The target is a class I SAM-dependent methyltransferase from Membranihabitans.

Target sequence: MLLPLFLGCKGNPLESDQQQLSSEDSNQLYDHISFYESEQRHIWQKPNYVIELFGNNLENKVIADIGASTGYFTFHSLPKVKKMIAVDIDSTMVAYMKSKVTELPKDLQEKVDIRLTQPGTSALKPGEVDGALLVSTYPYIENKASFLSQIKTALKPDGKLIFIEFKNADFPNGPPDNERIEYQKLIQDLTDAGFSTQLDTSSLTYQYIVLGSIRQ

Starting minibinder sequence: MYFYLDLSGLDAKDAFFLRLIFRAMVSNIIYLQEGGSYEEFQRIMKELSKLFNRYLARSDISDEQREKIKKAFEEAKEQIEKYAEKLEKRR

Predicted starting complex, target first:
Amino acid sequence: MLLPLFLGCKGNPLESDQQQLSSEDSNQLYDHISFYESEQRHIWQKPNYVIELFGNNLENKVIADIGASTGYFTFHSLPKVKKMIAVDIDSTMVAYMKSKVTELPKDLQEKVDIRLTQPGTSALKPGEVDGALLVSTYPYIENKASFLSQIKTALKPDGKLIFIEFKNADFPNGPPDNERIEYQKLIQDLTDAGFSTQLDTSSLTYQYIVLGSIRQ
Amino acid sequence: MYFYLDLSGLDAKDAFFLRLIFRAMVSNIIYLQEGGSYEEFQRIMKELSKLFNRYLARSDISDEQREKIKKAFEEAKEQIEKYAEKLEKRR
């Protein structure tokens, strides 16, 4: 009996006696890591505030989470909205998010769509969404003008587009300088693509928010 | 100066794991900058190190892979912990 050694290894009692990690054991490990990320992230990311920027009656809205990664915004927002469409170019991230969907209550599983896409492609259909959210994603978009045109086509007429990016500040949080974007550049790109913009530099401590609406 | 993670020479599964744990470490240092507890920061870093060690204990990786994964983790952890010490001394 190796109970003393097992107790020193930590973990769920249901995980005893494994010789090596299985795919299910790996997912449990990933979930533990994501829990620690989310616990602290809620304090500075303010995800409820962010999703409510899409407006009233969220239960009637379809929102795209572009560059969804582990699905932080997608899964947090899912109880509040009609549907979340999570998009990523990384097949490993897409596989992880699909695995998390299988663990949701069935009524929530029906409200989420996880899509793998190619660089420069939104994977959204015309008129499909009431809003699109890009968190720490825009600097990595290739052919930004073409991408913004695709998003504009995918948005319903009253649709909103929200960007959240780290401010250019003298502290070592978030991505490096070459993976950040100044809000002036982002606003110019949106304006050139036919959006009206609103800038918020104060609601989040380390990030700015740019909200885009289709110009008439 | 920003935190970075070197994923050179790692396969997709190892790179994915390291990205996940790096994101958690970054979330933790931002918590500290928001005025969070240094003791709580240290607790989370310890828990993440335990999860890393469970991952590294796999029998299906070579010694070479193990060393690359370990180096990437330790370099990222060192950057974050050094910055956290500077923040704590300022408080």

Every structure and every effect on binding described here is computed rather than measured.

Problem: Is predicted binding lost with F3Y and V26N in the starting binder?

Solution: No, it's preserved. The binder's Phe3, in a loop, rests on the target's Pro172 and Asn173, while Val26 in helix 1 only grazes the target's Gly174. Neither of the more polar replacements holds a steady contact, which suggests that the original contacts contribute little here. The starting design remains the baseline.

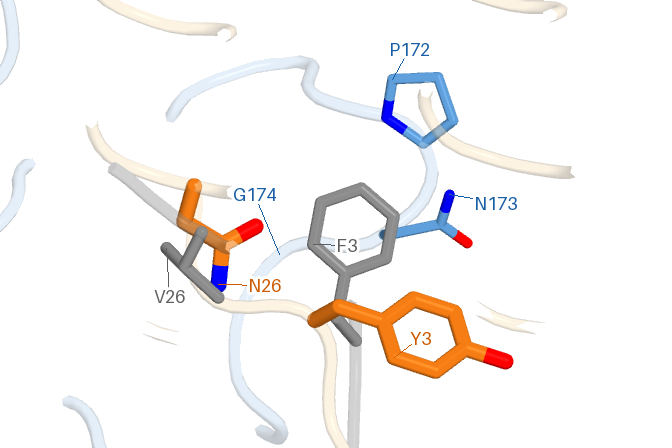
F3Y and V26N near the target's Pro172, Asn173 and Gly174, with old side chains gray, new ones orange and target residues blue. Only one of the repeated predictions is pictured each time, with dashes for its possible hydrogen bonds; the description keeps to bonds found in a majority of the models.

Problem: Would A24N and I30W, both in helix 1, be a gain or a loss for binding to the target?

Solution: A predicted loss. The binder's Ala24 lies against the target's Glu37, and Ile30 nestles among the target's Trp44, Phe166, Asn173 and Tyr206. The variant docks differently, with Asn24 hydrogen-bonded to the backbone of the target's His76 and Trp30 against its His42 and Ile43. One or both larger side chains may not fit the original site, and neither is kept.

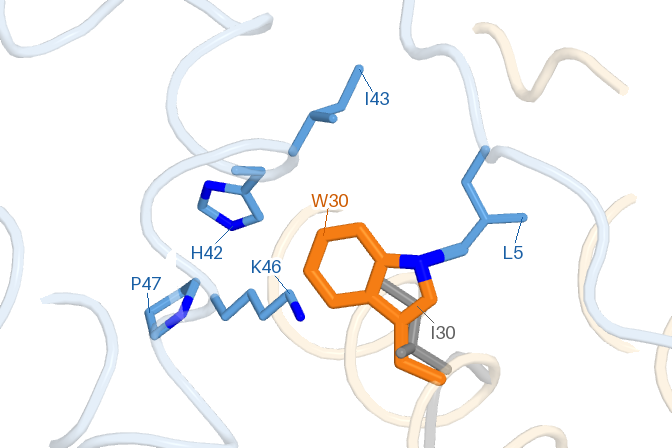
I30W, with the old binder laid onto the new pose beside the target's His42, Ile43, Lys46 and Pro47.

Problem: If you tried I30M, Y31A and Y83Q in the binder, what outcome for binding would you anticipate?

Solution: A large predicted decline. In the baseline, Ile30 sits in the target's aromatic patch around Trp44, Tyr31 lies on the target's Gln40 and Ile43, and Tyr83 reaches from helix 3 to the target's Pro172. The variant gives up both tyrosine rings and cannot be placed reliably on the target, so no new contacts reveal which change is responsible. The baseline stands.

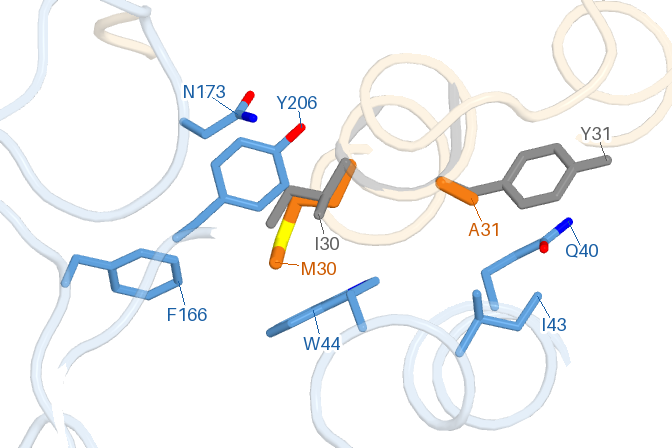
I30M and Y31A, with the variant laid onto the earlier pose near the target's Gln40, Ile43, Trp44 and Tyr206.

Problem: Is predicted binding lost with Y31A alone?

Solution: Yes, it declines sharply. Trimming this helix 1 tyrosine to a methyl group is enough to leave the binder without a dependable docking position. Its ring, spread over the target's Gln40 and Ile43, appears to anchor this design, and its removal could account for the previous result too. Tyr31 stays.

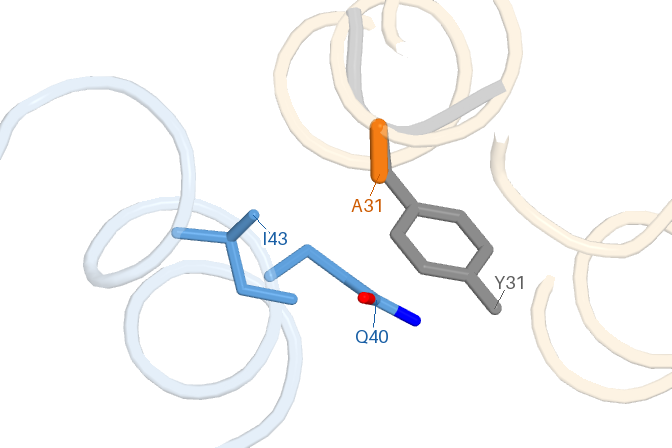
Y31A, with the variant laid onto the earlier pose beside the target's Gln40 and Ile43.

Problem: Would Q33H, in helix 1, be a gain or a loss for binding?

Solution: A predicted gain. The binder's Gln33 hydrogen-bonds through its backbone to the target's Tyr206. His33 also bonds to Tyr206, and packs against both it and the target's Phe171, so a flat ring with polar atoms seems to suit these aromatic neighbors. The binder's Ile29 and Tyr83 also meet Phe171, although its Phe3 and Phe17 lose some packing. This variant becomes the baseline.

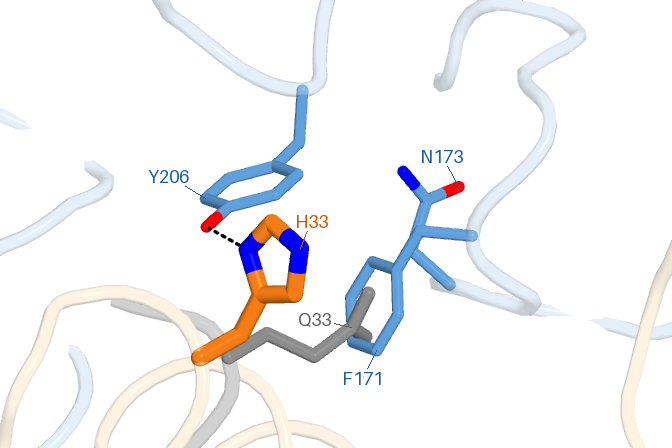
Q33H beside the target's Phe171, Asn173 and Tyr206.

Problem: If you tried E47K in helix 2, what would you expect for binding?

Solution: Essentially no change in the prediction. Glutamate and lysine both lean on the target's Tyr36, probably through the methylene groups they have in common, so the sign of the charge seems unimportant. The baseline keeps Glu47.

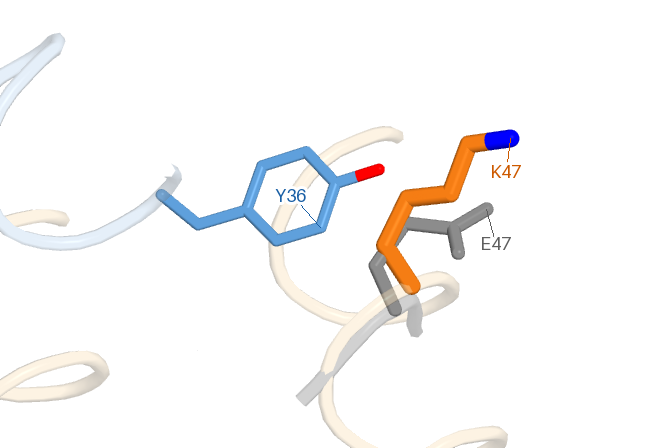
E47K next to the target's Tyr36.

Problem: Is predicted binding lost with I21L and I30M in helix 1?

Solution: No, it's gained. Leu21 covers the target's Ile33, as Ile21 does. Met30 retains the baseline's contacts with the target's Trp44, Phe171, Asn173 and Tyr206, adding packing on Phe166 and a hydrogen bond from its own backbone to Tyr206. The binder's Asn28 also gains a hydrogen bond to the target's Gln40. Flexible methionine may fit among the rings better than branched isoleucine, but neither change is tested alone. Both enter the baseline.

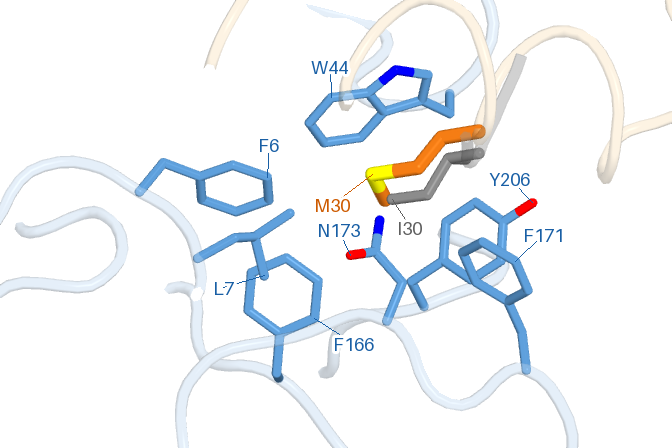
I30M among the target's Trp44, Phe166, Phe171, Asn173 and Tyr206.

Problem: Would L5I, Y31W and Y55M be a gain or a loss for binding?

Solution: A loss, as modelled. Ile5, in a loop, picks up the target's Leu7, and Trp31 keeps tyrosine's partners, the target's Gln40 and Ile43. In helix 2, however, Met55 loses the hold that Tyr55 has on the target's Leu21 and Leu29. The binder shifts, and its Ser27 no longer bonds to the backbone of the target's Arg41. Lost packing at 55 or extra bulk at 31 could be responsible, and all three changes are dropped.

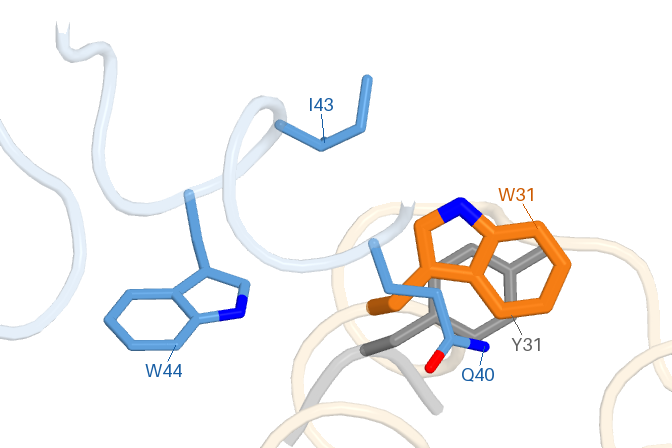
Y31W beside the target's Gln40, Ile43 and Trp44.

Problem: If you tried R23K in helix 1, what outcome would you anticipate?

Solution: About the same predicted binding. The binder's Arg23 forms a salt bridge with the target's Glu37 and hydrogen bonds with its Ser69 and Thr70, but lies close to its positive Arg41. In a shifted pose, Lys23 keeps only the bond to Ser69. Relief from charge repulsion may offset the lost interactions. Arg23 is retained.

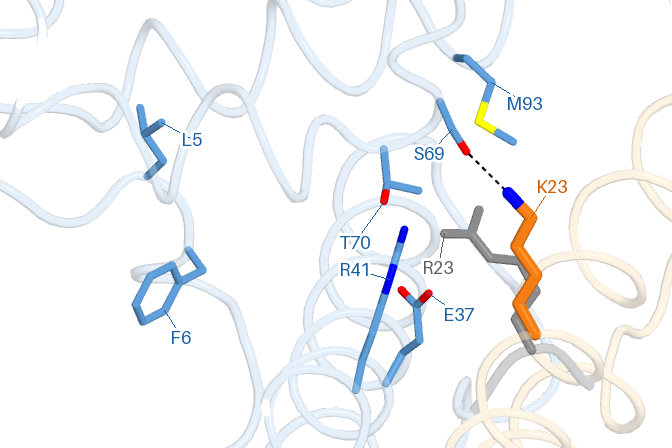
R23K near the target's Glu37, Arg41, Ser69 and Thr70.

Problem: Is predicted binding lost with M1G?

Solution: No, it holds steady. At the binder's N-terminus, Met1 merely brushes the target's Pro172, Asn173 and Arg180, and Gly1 is just as loosely associated with the target's loop from Asn173 to Pro176. The side chain apparently has little to lose here, and the baseline is unchanged.

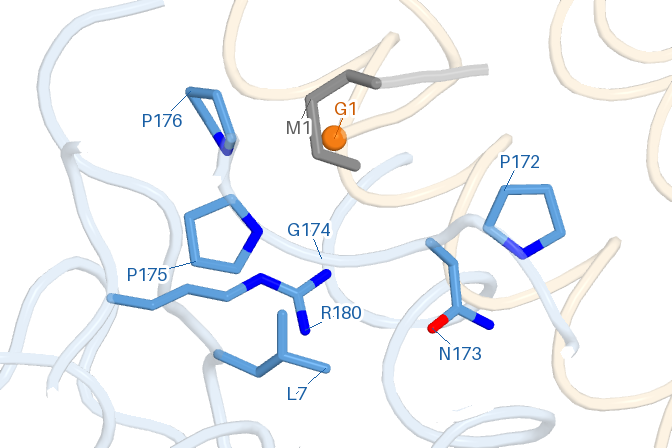
M1G near Arg180 and the stretch from Pro172 to Pro176 of the target.

Problem: Would L20M, S27H and E47S be a gain or a loss for binding?

Solution: A large predicted loss. In helix 1, Ser27 hydrogen-bonds to the target's Trp44 and to the backbone of its Glu37 and Arg41. His27 touches the same residues but makes none of these bonds, and neighboring Asn28 loses its bond to the target's Gln40. Met20 preserves leucine's packing on the target's Tyr30 and Ile33, while Ser47 still touches the target's Tyr36 but lacks glutamate's hydrogen bond to it. A bulky ring in serine's place is the likeliest cause, though it is not isolated. Nothing is carried forward.

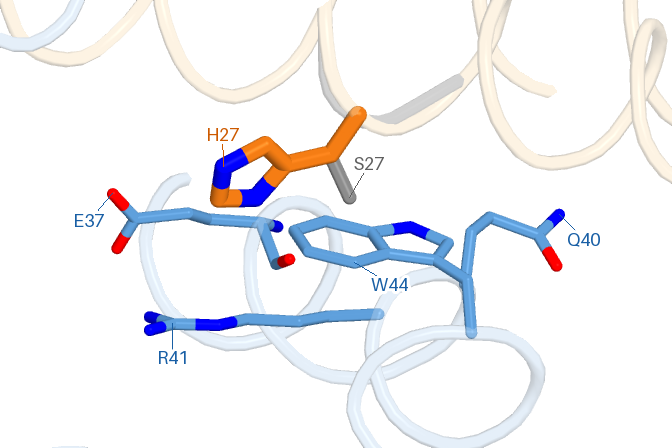
S27H among the target's Glu37, Gln40, Arg41 and Trp44.

Problem: If you tried L48A and Y83A, what would you expect for binding?

Solution: A steep predicted decline. Leu48 in helix 2 presses on the target's Tyr36, and Tyr83 in helix 3 on its Phe171 and Pro172. Neither alanine keeps a steady contact, and a new one between the binder's Leu87 and the target's Phe171 does not make up the difference. At least one of these large side chains seems important, perhaps also for the binder's own fold. Both stay.

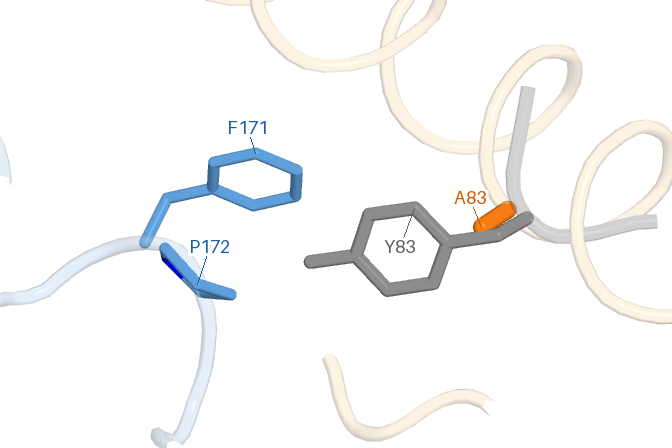
Y83A beside the target's Phe171 and Pro172.

Problem: Is predicted binding lost with K13E, E47K and L51I?

Solution: No, it improves. Position 13 in helix 1 only skims the target's Ser26 and Tyr30 with either charge. In helix 2, Lys47 rests on the target's Tyr36 without glutamate's hydrogen bond, and Ile51 meets the target's Leu29, His32, Ile33 and Tyr36, just as leucine does. These contacts do not explain the gain. The binder does shift, however, and its Met1 forms a backbone-to-backbone hydrogen bond with the target's Asn173, which may help. All three changes join the baseline.

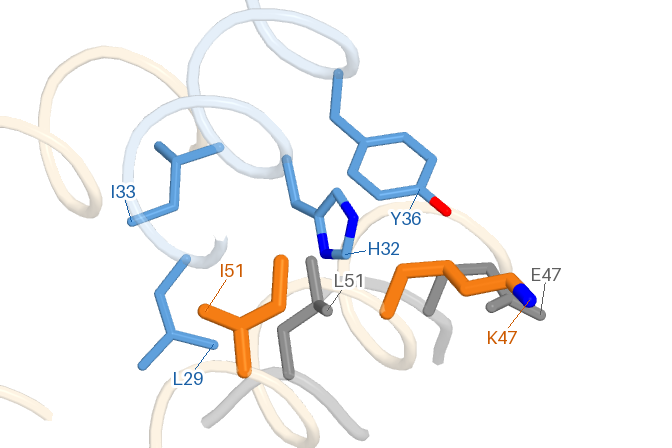
L51I and E47K along the target's Leu29, His32, Ile33 and Tyr36.

Problem: Would Y31A, made on this baseline, be a gain or a loss for binding?

Solution: Neither one, by prediction. The pose shifts, and Ala31 still reaches the target's Gln40 and Ile43. The binder's Ser27 and Glu34 gain packing nearby, while its Met1 and Ser27 lose some hydrogen bonding. The same change is very costly in the starting design, so the changes adopted since then seem to make the binder less reliant on this ring. With no clear gain, Tyr31 remains.

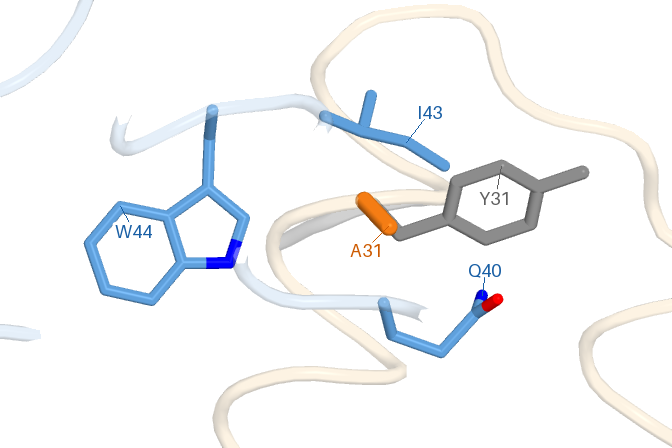
Y31A near the target's Gln40, Ile43 and Trp44.

Problem: If you tried K47I and K70N, what outcome for binding would you anticipate?

Solution: A predicted decline. Ile47 lies on the target's Tyr36 as lysine does, and position 70 in helix 3 has no lasting target contact before or after. The binder shifts, gaining packing on the target's Phe171 and Tyr206 but losing the backbone hydrogen bonds from its own Met1 to the target's Asp170 and Asn173. Contacts at the changed positions offer no explanation, so the cost may be indirect. Neither change is adopted.

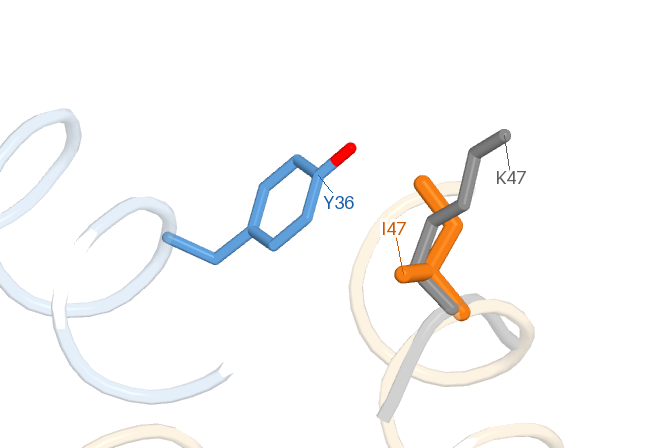
K47I next to the target's Tyr36.

The best design overall carries K13E, I21L, I30M, Q33H, E47K and L51I. It is predicted to bind far better than the starting design, and its interface is modelled with confidence.

Final sequence: MYFYLDLSGLDAEDAFFLRLLFRAMVSNIMYLHEGGSYEEFQRIMKKLSKIFNRYLARSDISDEQREKIKKAFEEAKEQIEKYAEKLEKRR

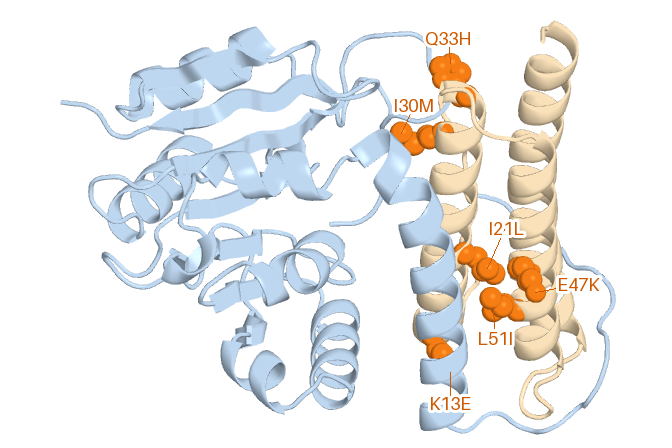
The whole final complex, with the target pale blue, the binder pale orange and the side chains that differ from the start as orange spheres.

The predictions favor a binder whose helix 1 offers a polar middle between two packing surfaces. At one end, Phe16, Phe17, Leu20 and Leu21 cover the hydrophobic area around the target's Tyr30 and Ile33. In the middle, Arg19 and Arg23 pair with the target's Asp90 and Glu37, though lysine also serves at 23, and small, polar Ser27 bonds to the target's backbone and Trp44. At the other end, the target's aromatic patch around Tyr206 favors histidine at binder position 33 and appears to suit flexible methionine at 30.

Support comes from the binder's aliphatic Leu48 and Ile51 on the target's Tyr36, and from its Tyr55 and Tyr83 on the target's Leu29 and Pro172, respectively. Binder position 47 accepts a long side chain of either charge, while the need for a ring at 31 depends on the rest of the design. The predictions argue against larger side chains at 24 and 27, tryptophan at 30, and the loss of packing at 48, 55 and 83, although each of these warnings comes from a variant with several changes.